# Side-chain substitutions in a minibinder against an Lrp/AsnC family regulator

The target is an archaeal Lrp/AsnC family transcriptional regulator.

Target sequence: MINGLSSRWFEGIFIETAFVLIKALPMKERDVYASLLQMESVVETHSVYGEYDLVARVDFEDSRAMTRFLIEEMRAIPGVLKTETLVSAEV

Starting binder sequence: MKYIMKMIVYLLDDDGNITDTLIILIDENLTMRIYDENGEFLAVEKLEDADTSTALIKMLKVYEKVLKKRGKNPKKGKHYFMKVRIELKN

The two are predicted to dock like this:
């Protein structure tokens, strides 16, 4: 029996990874990519085709770290036009 | 309506199929408004902070109340599986 799961169930919701889709302002795609590479929580960044320019995989220690990242850090990146974040959660 | 965070929550069954959809709008004052998939207002809640897990827990409590009001039993003793689409307003 793995006891590590019990500590993750105390508050009901476990979210450890998010995929952030990023649309950059025109001609800012490379600058946004470079900014993402400097962020410790961002483990992968890829260029994509379609409505969005980039997808970033983001790992974090807990829900508060994720919330701070989404509201404060992502919004602070120069050249980001809009984002959409996908998470899977278990409660 | 002005919001800093919109969350579209897809509740899933054991096979990964979407069984219900809820929409959460959180404004700058940390007021959270919850709607069903048809845009019907379900509840308003105040958050102490903009914590995604807290918002989802409060949303689930509202959802269970709505199920009871509509004559449906909420899942007892089961974990909810969900996918959440989070949109941020710049």
């Amino acid at each position: 029996m793995i006891n590590g799961l019990s500590s993750r169930w105390f508050e009901g919701i476990f979210i450890e990874t998010a995929f952030v889709l990023i649309k950059a302002l025109p001609m800012k795609e490379r600058d946004v990519y470079a900014s993402l590479l400097q962020m410790e929580s961002v483990v992968e960044t890829h260029s994509v085709y379609g409505e969005y320019d980039l997808v970033a995989r983001v790992d974090f220690e807990d829900s508060r770290a994720m919330t701070r990242f989404l509201i404060e850090e992502m919004r602070a990146i120069p050249g980001v036009l809009k984002t959409e974040t996908l998470v899977s959660a278990e409660v | 309506m002005k919001y800093i965070m919109k969350m579209i929550v897809y509740l899933l069954d054991d096979d990964g199929n979407i069984t219900d959809t809820l929409i959460i709008l959180i404004d700058e004052n940390l007021t959270m408004r919850i709607y069903d998939e048809n845009g019907e207002f379900l509840a308003v809640e105040k958050l102490e902070d903009a914590d995604t897990s807290t918002a989802l827990i409060k949303m689930l409590k509202v959802y269970e109340k709505v199920l009871k009001k509509r004559g449906k039993n909420p899942k007892k003793g089961k974990h909810y599986f969900m996918k959440v689409r989070i949109e941020l307003k710049n």

All structures here are computer models, and the effects on binding are predicted from them rather than measured.

## D to A at position 49 and Y to M at position 80

In the starting binder, the first parent, loop residue D49 forms a salt bridge with target R64, and strand residue Y80 pairs its backbone with target V91. For binding to the target, these substitutions together are predicted to be detrimental, and the parent is kept. The mutant cannot be placed reliably on the target, so its contacts offer no explanation.

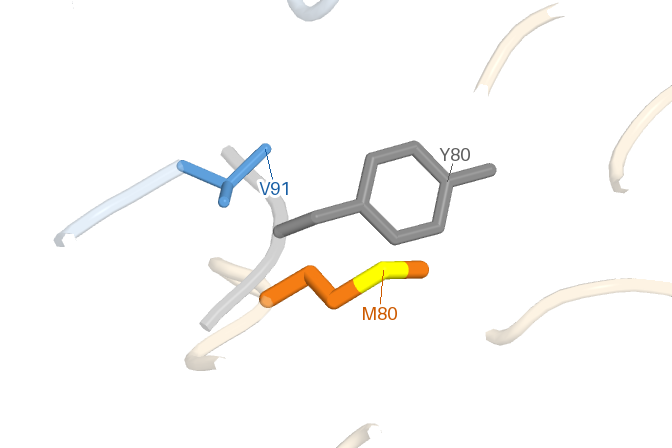
Y to M at position 80 beside target V91, with the old side chain gray, the new one orange and the target blue. The close-ups each come from a single predicted structure, whose polar contacts are dashed; a bond that most other predictions lack is treated as absent in the text.

## F to K at position 81

Binder F81, on the same strand, rests against target E90. Built from the parent, the K81 mutant is predicted to be the stronger binder and is carried forward. Lysine still meets E90, and binder D51 gains contact with target R64. A positive side chain probably suits the acidic neighbor better than an aromatic ring does.

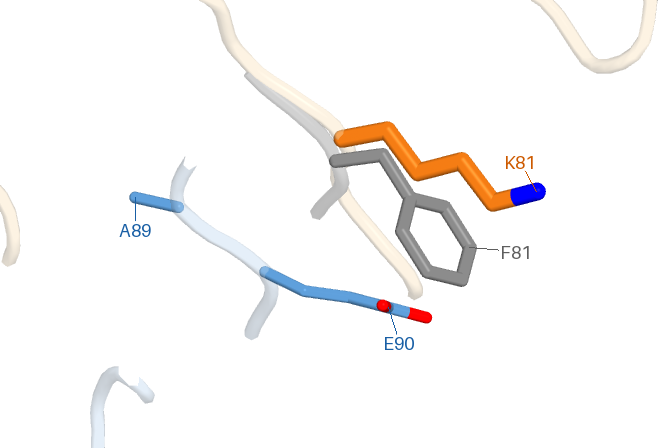
F to K at position 81, with target A89 and E90.

## D to L at position 49 and Y to F at position 80

Binder D49 pairs with the charge of target R64, while Y80 bonds to the backbone of target V91. Carrying both substitutions, the binder matches the parent in predicted binding, and neither is adopted. L49 lies against R64, binder D51 loses its contact there, and F80 keeps the backbone bond. Neither the salt bridge nor the tyrosine hydroxyl appears essential.

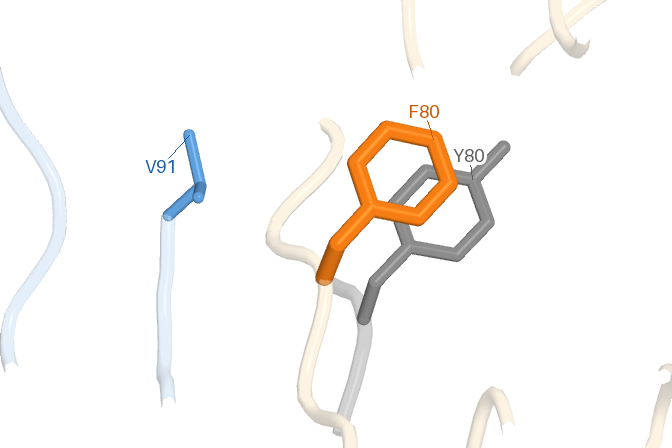
Y to F at position 80, with target V91.

## K to L at position 89

Binder K89, at the strand's end, only grazes target R75. For binding, leucine here is predicted to be neutral, so the parent stays. L89 is just as marginal a contact, which may be why losing the charge matters little.

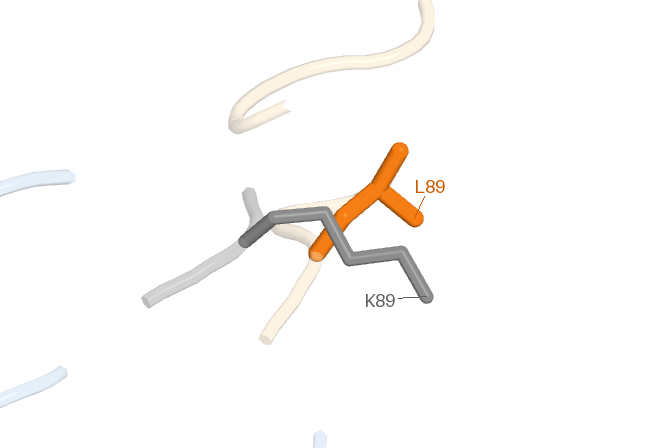
K to L at position 89, with no target residue close enough to draw.

## T to D at position 54

Binder T54 sits in the helix and has no stable contact with the target. The D54 mutant is predicted to bind neither more strongly nor more weakly than the parent, which is retained. Aspartate also finds no steady partner, consistent with a position outside the interface.

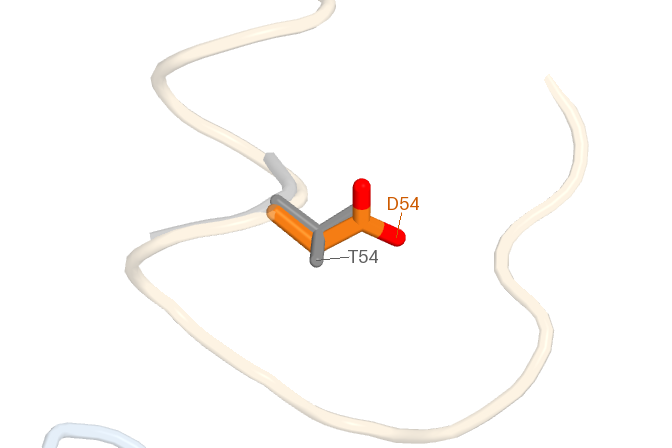
T to D at position 54, with no target residue near enough to show.

## A to L at position 50 and E to N at position 87

Binder A50, in the loop, brushes target T67 and I71, while E87 on the strand makes no lasting contact. The doubly substituted binder outperforms the parent in predicted binding and replaces it.

L50 settles against T67 and I71. Binder N87 hydrogen-bonds to target E84 and the backbone of target T83, and binder R85 gains packing against E84. Added nonpolar contact and the removal of a negative charge near a glutamate could both help, but their shares cannot be separated.

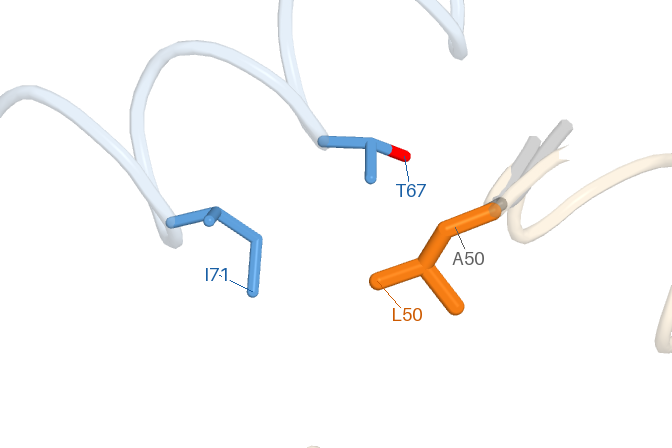
A to L at position 50, with target T67 and I71.

## S to T at position 53 and V to L at position 84

Binder S53, in the helix, hydrogen-bonds to target S63, and V84 meets target V87 through both backbone and side chain. For binding, the pair of substitutions is predicted to be strongly detrimental and is dropped.

The local contacts survive, and T53 even reaches target I13, but binder R85 loses its packing against target E84 and binder N87 its hydrogen bond there. Extra bulk at either site may shift the strand.

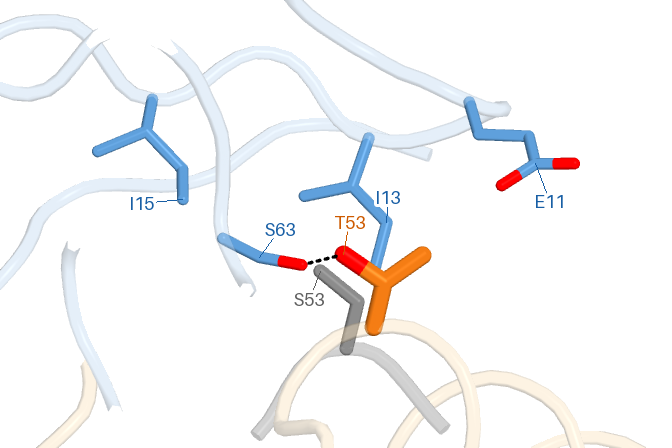
S to T at position 53, with target E11, I13, I15 and S63.

## H to F at position 79

Binder H79, in the loop before the strand, lightly touches target V91. The F79 mutant is predicted to be much the weaker binder, and the parent stands. The new ring lies against target E90 and binder M5 meets target I71, while binder N87 loses its bond to target T83. A nonpolar ring may be a poor partner for glutamate, though this hardly explains so large a loss.

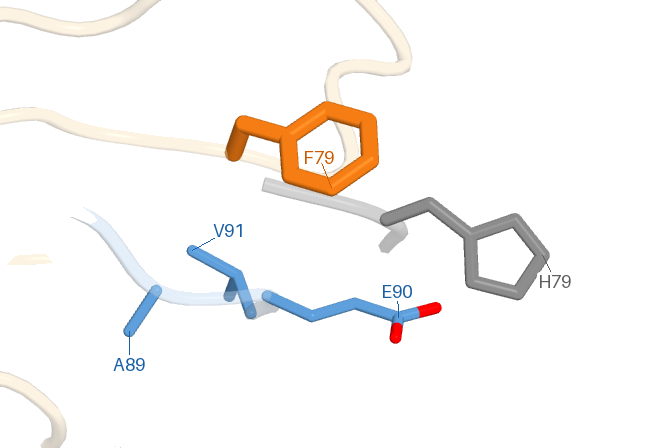
H to F at position 79, with target A89, E90 and V91 and the old binder laid onto the new pose.

## K to L at position 83

Binder K83, midway along the strand, makes only glancing contact with target V87 and S88. With leucine here, the binder outperforms the parent in modelled binding and becomes the new parent. L83 touches the same residues just as lightly, so the contacts do not explain the gain.

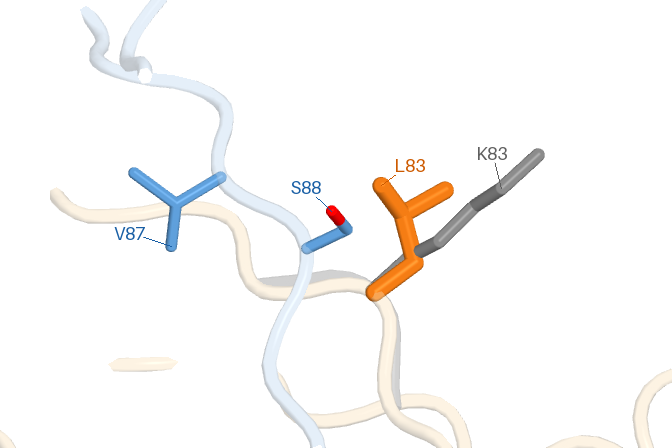
K to L at position 83, with target V87 and S88.

## I to L at position 57

Binder I57 projects from the helix onto target I13. The predicted effect of leucine on binding is neutral, and isoleucine stays. L57 leans on target V91 instead, apparently trading one hydrophobic contact for another of similar worth, and binder D51 gains contact with target R64.

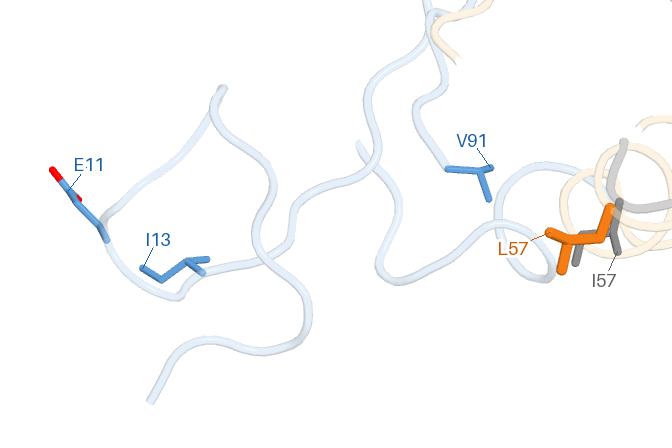
I to L at position 57, with target E11, I13 and V91.

## T to F at position 52 and H to K at position 79

Binder T52, in the helix, touches target M66 and hydrogen-bonds to target S63 and T67. In this parent, binder H79 bonds to target E90. The double mutant is predicted to bind neither better nor worse and is not retained.

F52 keeps M66 and the backbone bond to T67 and reaches target V87, while K79 only skims the target. The bonds to S63 and E90 disappear, and binder L56 and I57 lose target I13. Gains and losses may cancel.

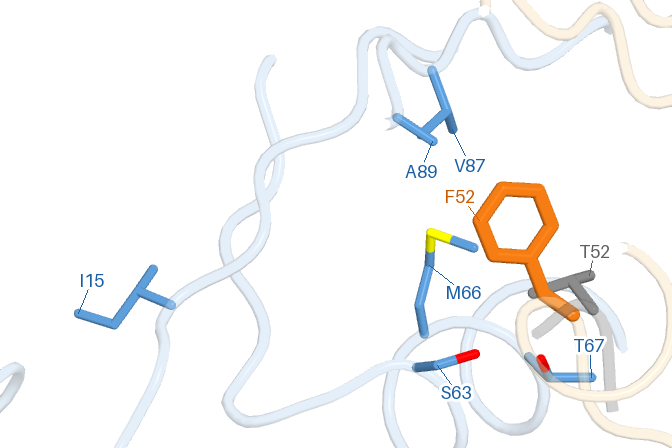
T to F at position 52, with target I15, S63, M66, T67, V87 and A89.

## D to P at position 51 and K to E at position 81

Binder D51, just before the helix, hydrogen-bonds to target S63, and K81 lies against target E90. Bearing both substitutions, the binder falls far below the parent in predicted binding and is set aside.

No dependable model of the complex emerges. Proline removes a polar side chain and constrains the loop, and glutamate could repel E90; either or both might be responsible.

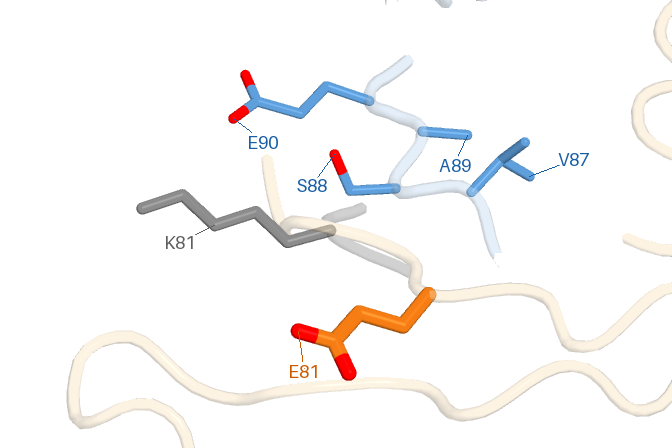
K to E at position 81, with the mutant laid onto the parent's pose beside target V87, S88, A89 and E90.

## L to W at position 56 and K to F at position 89

Binder L56, in the helix, contacts target I13, while K89 has no steady partner in this parent. For binding, the substitutions are jointly predicted to be beneficial, and both are carried forward.

W56 spreads across target M66, V87, A89 and V91, although binder M82 loses its packing against A89. Binder F89 scarcely reaches target R75. The broad indole on a nonpolar patch is a plausible source of the gain, but neither substitution is tested alone.

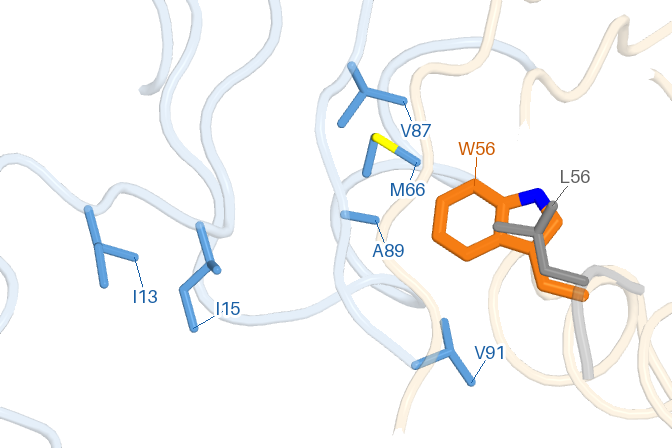
L to W at position 56, with target I13, I15, M66, V87, A89 and V91.

## V to I at position 84 and R to Y at position 85

Binder V84 pairs with and rests on target V87. Its neighbor R85 lies across target E84 and L86, forming a salt bridge with E84. This mutant is predicted to be by far the weaker binder, so the parent remains.

I84 keeps the valine's contacts, and Y85 keeps the packing but cannot form the salt bridge. Binder N87 loses its hydrogen bonds, and binder W56 loses target V91. Disrupted polar contacts around E84 may be the cause, though crowding at position 84 is also possible.

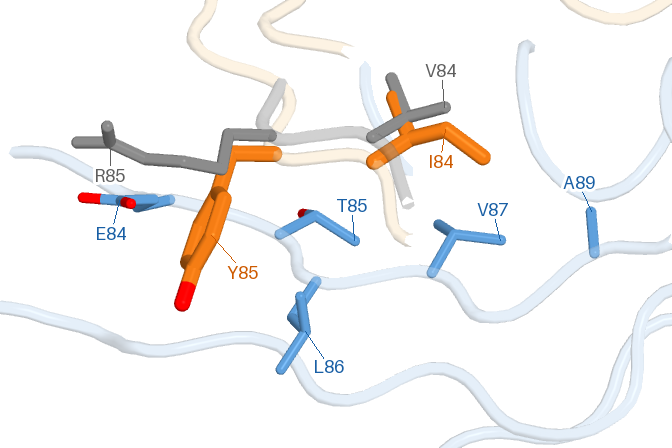
V to I at position 84 and R to Y at position 85, with target E84, T85, L86, V87 and A89.

## S to G at position 53

Binder S53 hydrogen-bonds to target S63 from near the start of the helix. With glycine here, the binder surpasses the parent in predicted binding and takes its place.

G53 bonds to S63 through its backbone. Binder T52 gains a hydrogen bond to target T67, W56 reaches target I13, and H79 meets target W9. Glycine usually destabilizes a helix, but here the missing side chain may let the helix seat more closely.

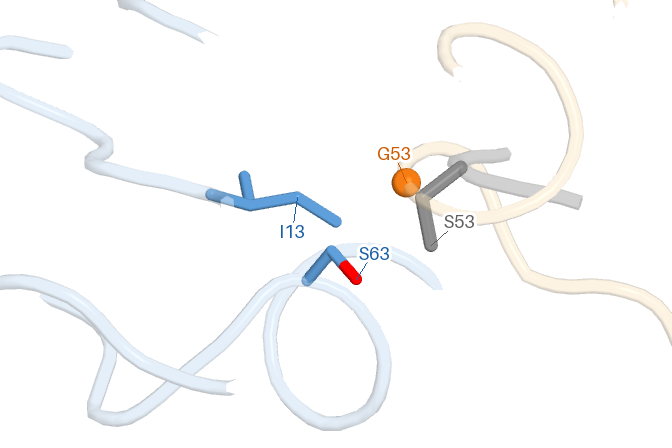
S to G at position 53, with target I13 and S63.

## I to F at position 86

Binder I86 touches target L70 and pairs its backbone with target T85. For binding, phenylalanine is predicted to be highly detrimental and is not adopted.

F86 keeps those contacts and adds packing against target M66, T85 and V87. However, binder T52 loses M66, G53 loses its bond to target S63, and M82 its packing against target A89. The ring seems to win its contacts by displacing the helix.

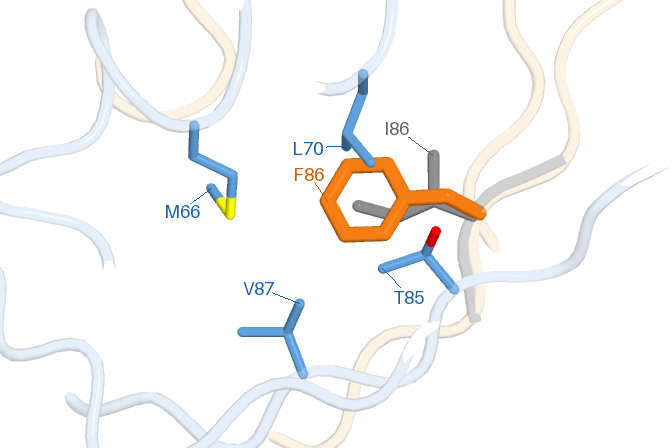
I to F at position 86, with target M66, L70, T85 and V87.

## G to A at position 53

Binder G53 bonds through its backbone to target S63. Made from the parent, the A53 mutant is expected to be the weaker binder, and glycine is kept.

The methyl group meets target I13, which binder W56 no longer touches. The bond to S63 goes, as do the side-chain bond from binder T52 to target T67 and the salt bridge from binder D51 to target R64. Even a small side chain appears to hinder close approach, in keeping with the serine and threonine results.

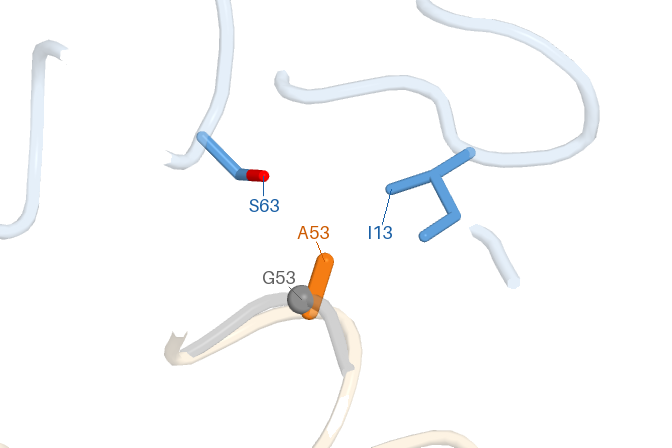
G to A at position 53, with target I13 and S63.

## L to F at position 83

In this parent, binder L83 rests against target S88. Carrying phenylalanine, the binder equals the parent in predicted binding, and leucine stays. F83 contacts target L86 and V87 instead, while binder N87 loses its hydrogen bond to target E84. The position seems to have room for either hydrophobic side chain.

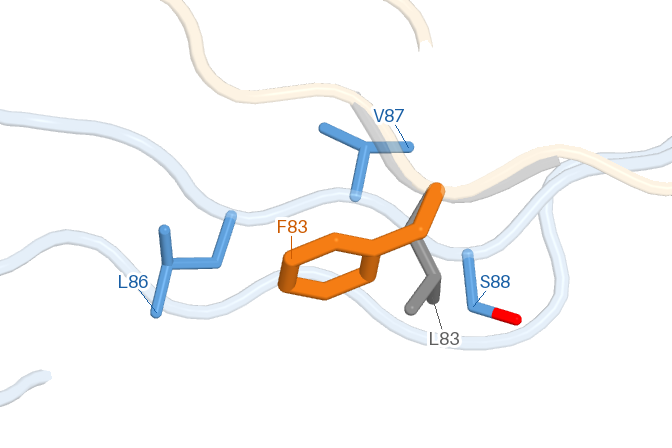
L to F at position 83, with target L86, V87 and S88.

## The resulting design

The best design overall is the mutant that introduces G53, and it is predicted to bind far better than the starting binder. It also carries L50, W56, K81, L83, N87 and F89.

Final binder sequence: MKYIMKMIVYLLDDDGNITDTLIILIDENLTMRIYDENGEFLAVEKLEDLDTGTAWIKMLKVYEKVLKKRGKNPKKGKHYKMLVRINLFN

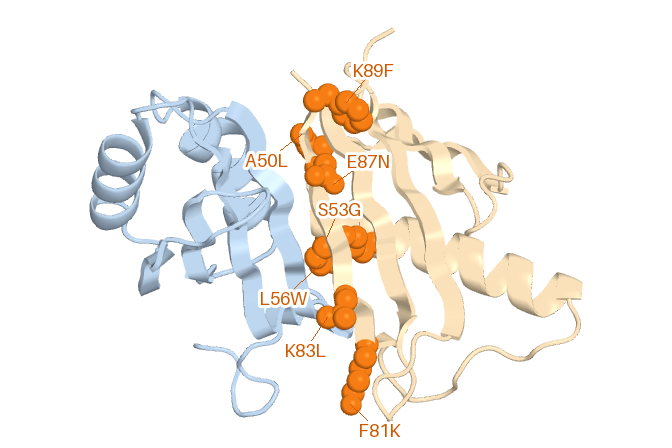
The whole final complex, with the target pale blue, the binder pale orange and the side chains that differ from the start as orange spheres.

## What the target wants from a binder

The predictions favor a binder strand whose backbone, at positions 80, 82, 84 and 86, pairs with the target strand from V91 to T85. Along it, they favor positive or neutral polar side chains near the target's glutamates: binder K81 beside E90, and binder R85 and N87 beside E84. Position 83 takes leucine or phenylalanine, while V84 and I86 appear large enough already.

In the binder's helix and the preceding loop, the favored arrangement has glycine at position 53, polar contacts with target S63, R64 and T67, and hydrophobic cover from L50 over target I71 and W56 over target I13, M66, A89 and V91. Support for L50, W56 and N87 comes only from paired substitutions.

The predictions disfavor a side chain at binder position 53 and phenylalanine at 79 or 86. Less certainly, paired substitutions warn against enlarging V84, replacing R85, combining P51 with E81, or combining A49 with M80. Added bulk seems worthwhile only where it leaves the surrounding interface largely intact.